Q: The target is a bacterial AraC family transcriptional regulator: MSAKLMLNERHSLSEISFVEIVVWRLPLPLSGSHHDFKYRLALIVNGRCVLRYDNEAGKGDHRHKGEEEIPYFFTTPQALLYDFWQNVDNWRP

The starting binder is a nanobody, numbered sequentially along its chain: QVQLQESGGGLVQPGGSLRLSCAASGFTEFIPELSWVRQAPGEGREWVSSIVWSSGSTYYADSVKGRFTIARDNVKNTLYLLMDSLKSDDTAVYYCARALSGKYGYASWGQGTQVTVSS

A model of the two together, with the target as the first chain:
Amino acid sequence: MSAKLMLNERHSLSEISFVEIVVWRLPLPLSGSHHDFKYRLALIVNGRCVLRYDNEAGKGDHRHKGEEEIPYFFTTPQALLYDFWQNVDNWRP
Amino acid sequence: QVQLQESGGGLVQPGGSLRLSCAASGFTEFIPELSWVRQAPGEGREWVSSIVWSSGSTYYADSVKGRFTIARDNVKNTLYLLMDSLKSDDTAVYYCARALSGKYGYASWGQGTQVTVSS
């Protein structure tokens, strides 16, 4: 059994901004995880990642607001995507 | 790969009712929000109603509040639009769409189902 790519999307929002969404389903959860997804959701503005949700770095589910790292309580992929897009909608320079 | 298929449209008299269905398939666990959007002949697309899949929260355009009800079936991955007190102005092709966000629109669309309200 190998990891399965579930989503791999890029959405241009403006001339200087885009969203990148990558989600994998793993055959076994990452160590310490209660779910079987690996993900990276990012808003890039002027070449710089300004919002990110991920669990790839061995730190569990978390999100970034600029340099601030905040734990994220993962429930479902639907909620993850909804929460991310709400933050994208509300993002201000 | 989310696929959406609408059904339930038809011809109805003013004051009548219809129930539209939208069957979702593919990677449905990645749908944060589904919307109904309609397009009347010669018009742009108009948002009608949305449901946030995770919470079940519902939202309606002012033009349909009190007449239309959006609902979901999580087991069947099916979205419904119950339309009551239909008016000629409700005549349109109705689309089910996977919403990205309120600000940035939609990622996936169904083929649409025609609703015609005429006497």

A: All structures and binding effects here are model predictions, so experiments might show something different.

Q: The first step is S101R in the binder's CDR3, where serine rests against target W85 and hydrogen-bonds to target D89. Which binds more strongly, the variant or the parent sequence?

A: The parent sequence is predicted to. The variant has no reliable pose, but arginine may be too bulky here.

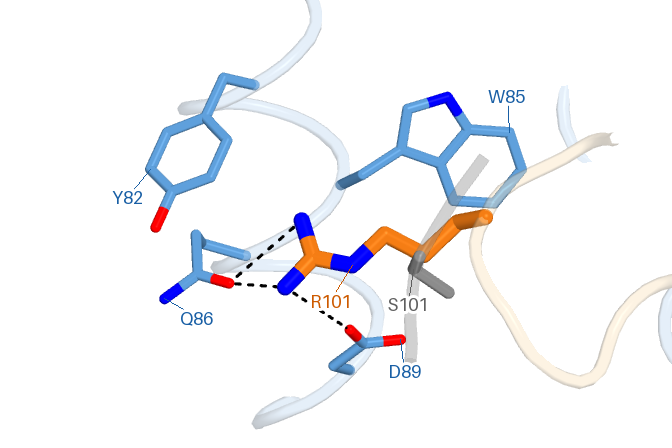
S101R is shown with target Y82, W85, Q86 and D89, the old side chain gray, the new one orange and the target's residues blue. Each close-up shows one of several predicted models, with close polar atoms joined by dashes; only those that persist from model to model count as bonds in the text.

Q: What does S101N, replacing that same serine with a smaller residue than arginine, do to the interaction?

A: It is predicted to loosen it. Its placement is uncertain too, though perhaps even asparagine outgrows the space serine fills.

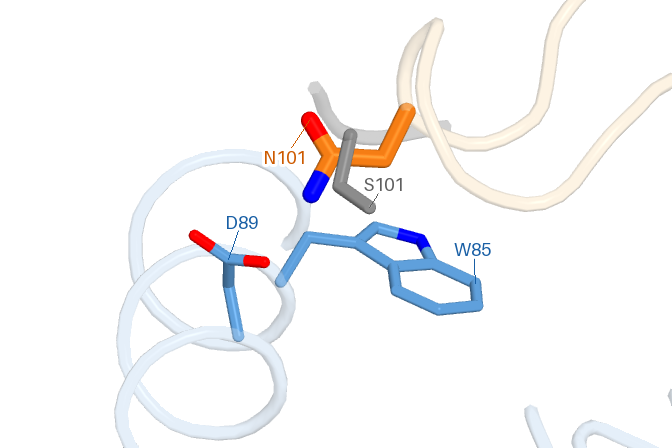
S101N is shown with target W85 and D89.

Q: In CDR1, P32 contacts target L81 and Y82, while L100 in CDR3 contacts target H11 and W85. With P32I and L100I as the only differences, would binding remain the same?

A: No, it is expected to decrease. Without a dependable structure, this step cannot show why or separate the two mutations.

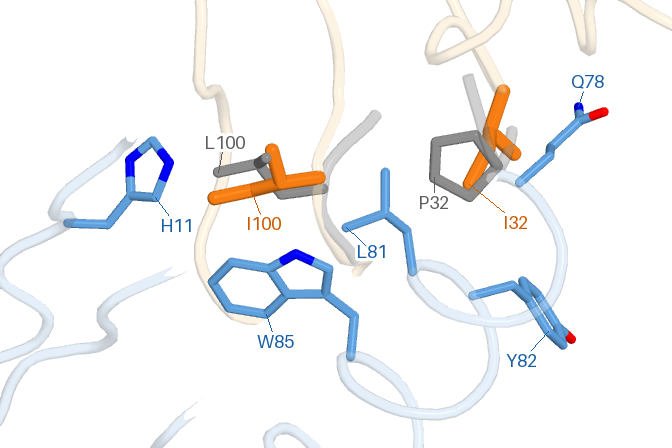
P32I and L100I are shown with target H11, Q78, L81, Y82 and W85.

Q: In CDR2, W53 lies against target Q78, and Y104 in CDR3 meets target L13, W85, V88 and D89. Is binding diminished with W53L and Y104W?

A: No, predicted binding is about the same, and the parent sequence stays. Leucine only grazes target Q78. Tryptophan keeps target L13 and W85 and hydrogen-bonds to D89, while binder G102 loses its backbone bond to that aspartate. Another aromatic seems acceptable at 104, although the mutations could offset each other.

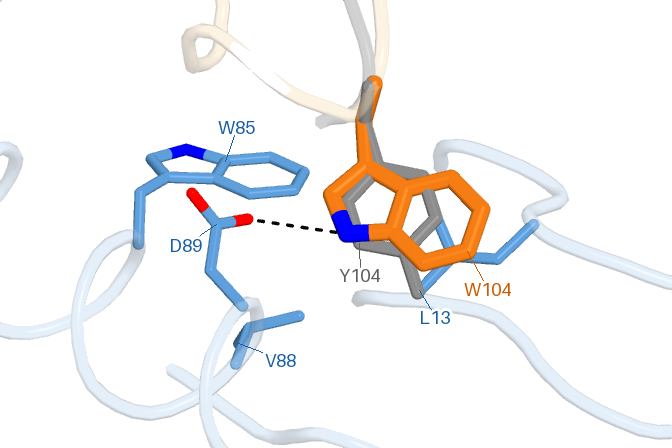
Y104W is shown with target L13, W85, V88 and D89.

Q: A107 in CDR3 just brushes target H11. If we make A107N, do we lose affinity?

A: Yes, predicted affinity falls. No trustworthy pose emerges, and so faint an original contact does not explain the loss.

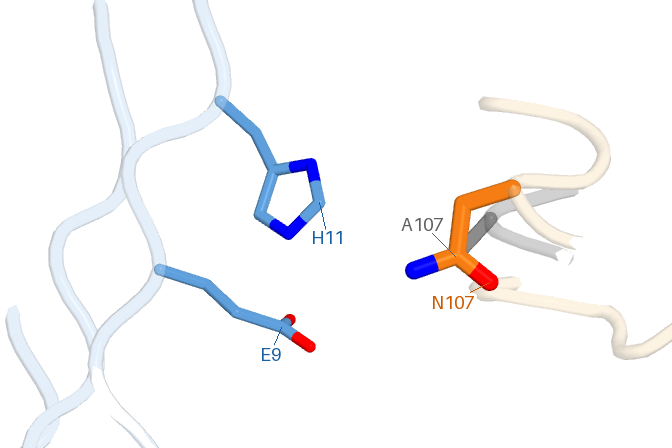
A107N is shown with target E9 and H11.

Q: Y104E replaces the tyrosine lying against target L13, W85, V88 and D89. Might this variant bind more poorly?

A: Yes, far poorer binding is expected. Its contacts are uncertain, but a carboxylate probably suits neither the hydrophobic patch nor the negative charge of target D89.

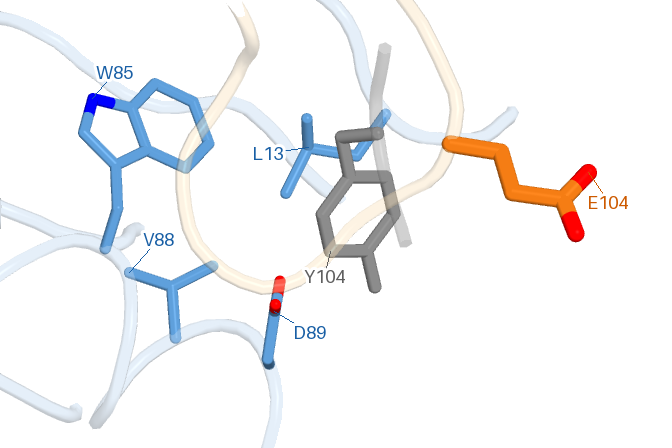
Y104E is laid onto the earlier design's pose, with target L13, W85, V88 and D89.

Q: W53T puts a small polar residue in place of the tryptophan against target Q78. How does it rank against the parent sequence?

A: The variant is predicted to bind more strongly, so W53T is carried forward. Threonine still meets target Q78, and binder S54 now does too, although binder F30 loses target L81. The smaller side chain may let CDR2 settle closer.

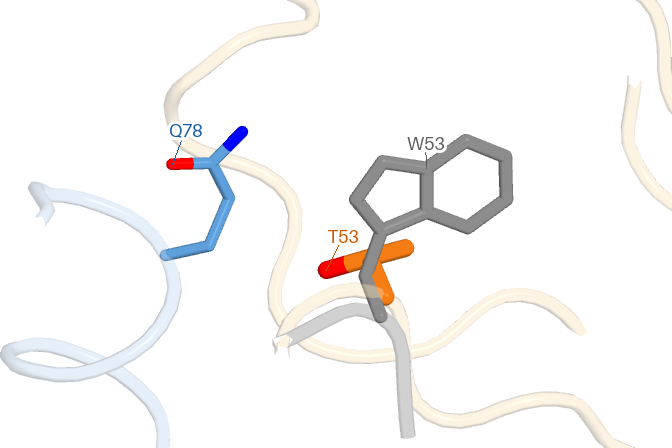
W53T is shown with target Q78.

Q: E29 in CDR1 forms a salt bridge with target R25 and backbone hydrogen bonds with target Q78. What does E29H do to the interaction?

A: It loosens the modelled interaction. The variant cannot be placed with confidence, but a ring may fit here less well than a flexible chain.

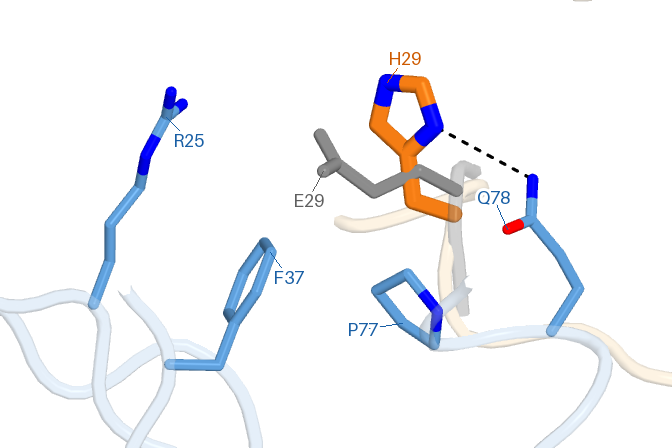
E29H is shown with target R25, F37, P77 and Q78.

Q: In CDR3, G102 now scarcely reaches target D89, while K103 leans on it and makes a backbone hydrogen bond to it. Would binding remain the same with G102R and K103R?

A: No, it is predicted to increase, and both join the parent sequence. Both arginines bond to target D89 through their backbones, and R103 adds a hydrogen bond to that residue's backbone. This network may outweigh binder Y104 losing contact with the aspartate and the continuing like charge near target R92. Neither mutation can be credited alone.

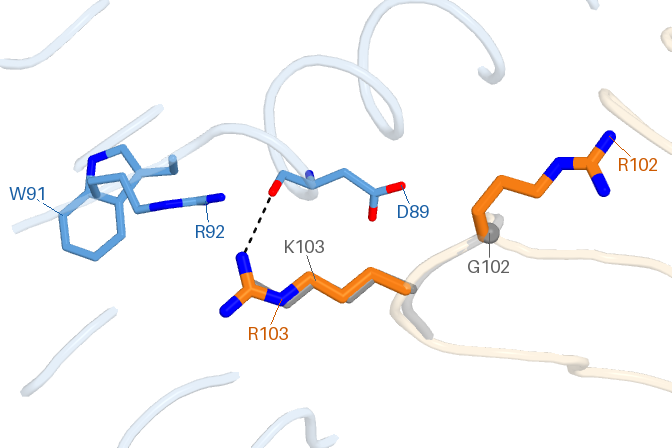
G102R and K103R are shown with target D89, W91 and R92.

Q: Binder Y104 now contacts target L13, W85 and V88. Is binding diminished in the Y104M variant?

A: Yes, predicted binding is greatly diminished. Methionine reaches target L13 and W85 but not V88, and binder S101 no longer rests against target W85. Since tryptophan seemed acceptable without the valine contact, the missing aromatic ring is the likelier cause.

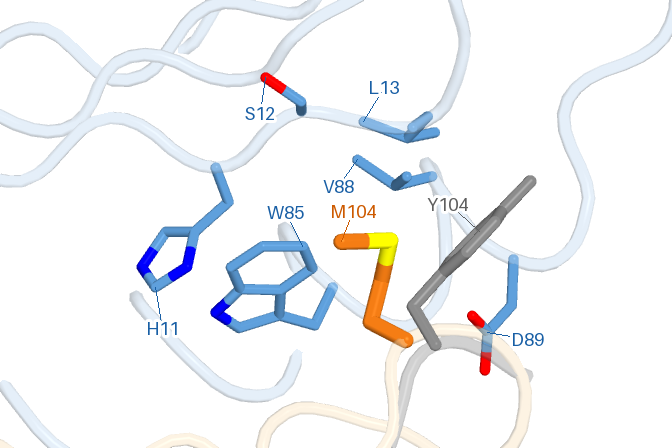
Y104M is shown with target H11, S12, L13, W85, V88 and D89.

Q: Binder L100 sits against target H11 and W85. If we make L100I by itself, do we lose affinity?

A: Yes, computed affinity falls. Isoleucine keeps target W85 but loses H11 in this model. Branching nearer the backbone probably matches this surface less well.

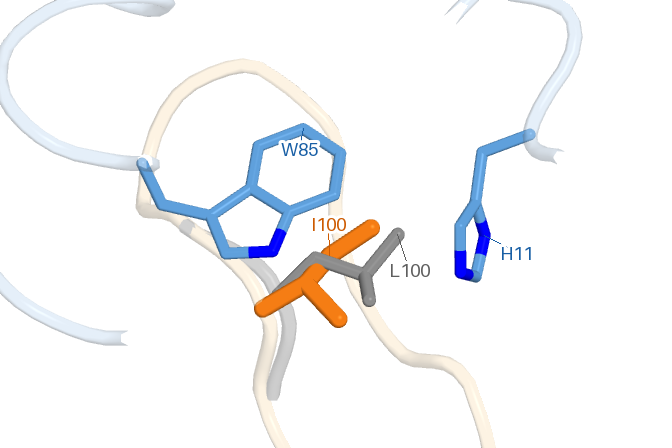
L100I is shown with target H11 and W85.

Q: F27 in CDR1 touches target K4 and M6. Might F27T be expected to bind more poorly?

A: No, it is predicted to bind better, and F27T enters the parent sequence. Threonine retains only target M6, so the contacts do not account for the gain.

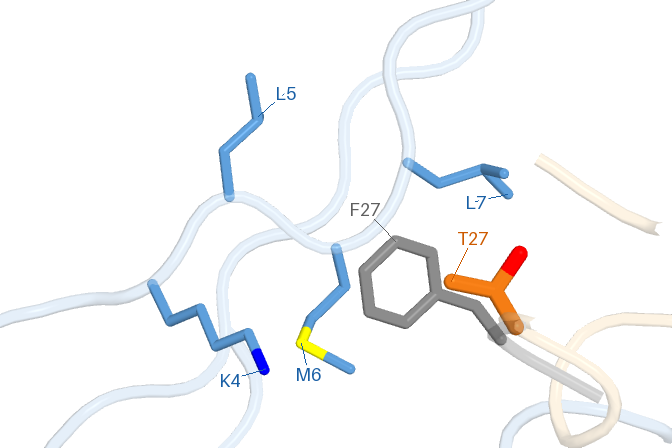
F27T is shown with target K4, L5, M6 and L7.

Q: E29Q neutralizes the glutamate that pairs with target R25 and shares a backbone hydrogen bond with target Q78. Which binds more strongly, the variant or the parent sequence?

A: Neither; they are predicted to be about equivalent, so E29 stays. The salt bridge goes, the backbone bond holds, and binder F30 regains target L81. Taken with E29H, this suggests that shape matters more than charge here.

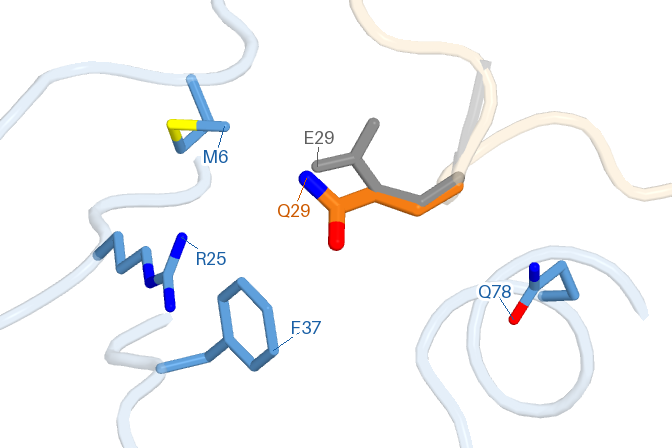
E29Q is shown with target M6, R25, F37 and Q78.

Q: What does L100S, shortening the side chain against target H11 and W85, do to the interaction?

A: It is predicted to loosen it sharply. There is no reliable structure to inspect, but serine presumably lacks the nonpolar bulk to cover those two rings.

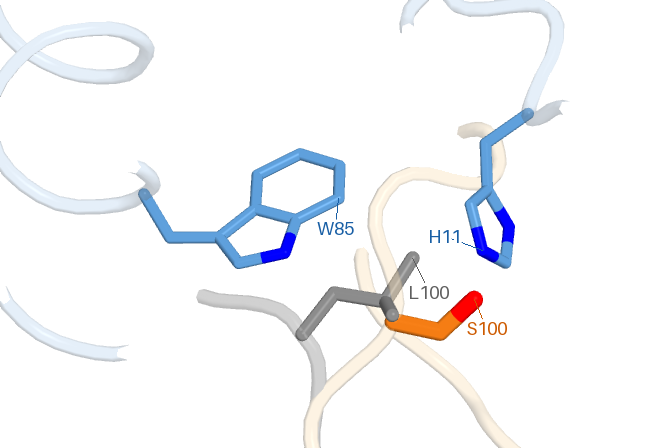
L100S is laid onto the earlier design's pose, with target H11 and W85.

Q: Binder P32 rests on target L81 and Y82, and binder R103 hydrogen-bonds to target D89. If P32G and R103K were the only differences, would binding remain the same?

A: No, a large decrease is expected. Glycine only skims target Q78 and Y82, while lysine touches target D89 without either hydrogen bond. Lost packing, a floppier CDR1 and lost bonds could all contribute.

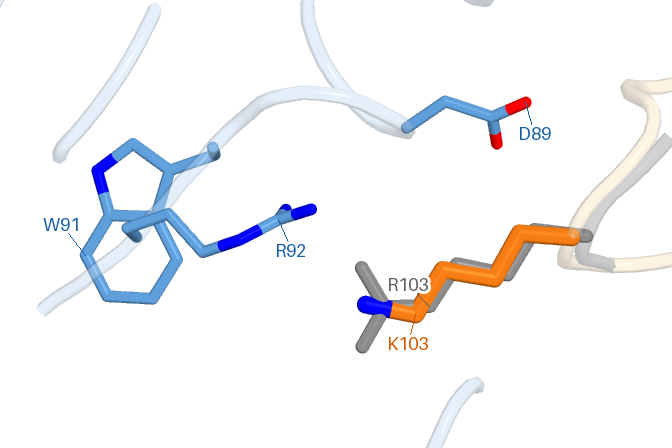
R103K is shown with target D89, W91 and R92.

Q: Binder R103 holds target D89 through both backbone and side chain. Is binding diminished with R103P?

A: Yes, modelled binding is much weaker. Proline still touches the aspartate, but both hydrogen bonds vanish, probably because it has no donor for either. Binder E29 also loses its salt bridge with target R25 and gains a backbone bond to target Q78.

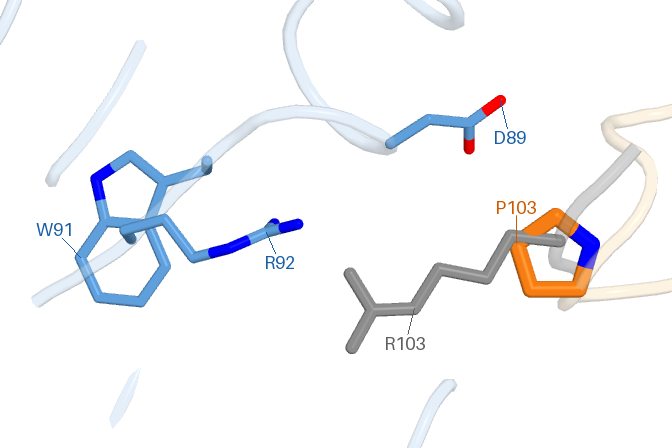
R103P is shown with target D89, W91 and R92.

Q: E33 in CDR1 hardly reaches target Y82, and binder L100 contacts target H11 and W85. If we make E33Y and L100I, do we lose affinity?

A: Yes, predicted affinity falls. Tyrosine lies against target Y82 and hydrogen-bonds to target Q86, and isoleucine keeps both of leucine's partners, but binder R103 loses its backbone bond to target D89. L100I was unfavorable alone, so the effect of E33Y remains unclear.

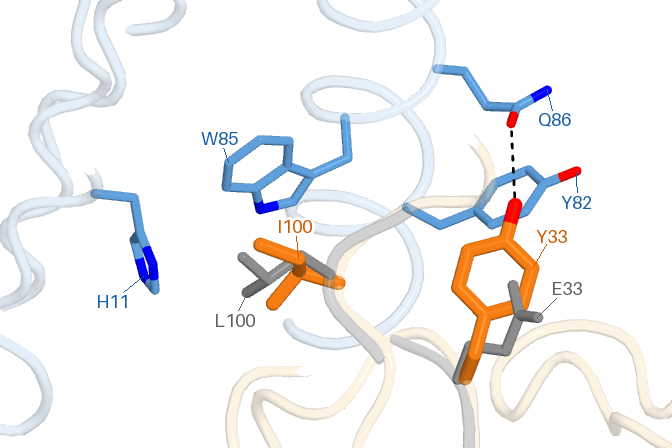
E33Y and L100I are shown with target H11, Y82, W85 and Q86.

Q: Which design ranks best overall?

A: The one carrying F27T, W53T, G102R and K103R: QVQLQESGGGLVQPGGSLRLSCAASGTTEFIPELSWVRQAPGEGREWVSSIVTSSGSTYYADSVKGRFTIARDNVKNTLYLLMDSLKSDDTAVYYCARALSRRYGYASWGQGTQVTVSS

It is predicted to bind far better than the start, with moderate confidence in its modelled interface.

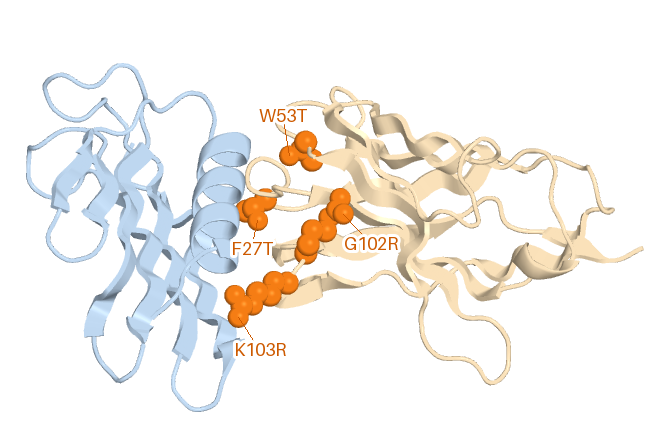
The final complex shows the target in pale blue, the binder in pale orange and side chains that differ from the start as orange spheres.

Q: What does this target want from a binder?

A: In CDR3, the predictions favor leucine at 100 against target H11 and W85, a small serine at 101, and an aromatic at 104 over target L13, W85 and V88. They also favor the arginine pair at 102 and 103, with 103 hydrogen-bonding to target D89.

In CDR1 and CDR2, they favor threonine over a large aromatic at 27 and 53, and glutamate or glutamine at 29. Proline at 32, against target L81 and Y82, seems worth keeping, though it changes only alongside other mutations. Binder F30 fills a hydrophobic patch around target M6, L7, V23, F37 and P77, binder V52 meets target Y82, and binder R98 pairs with target E9, but no step varies them.

The predictions disfavor larger residues at 101, isoleucine at 100, histidine at 29 and asparagine at 107. Among single mutations, they weigh most heavily against serine at 100, proline at 103 and losing the aromatic ring at 104.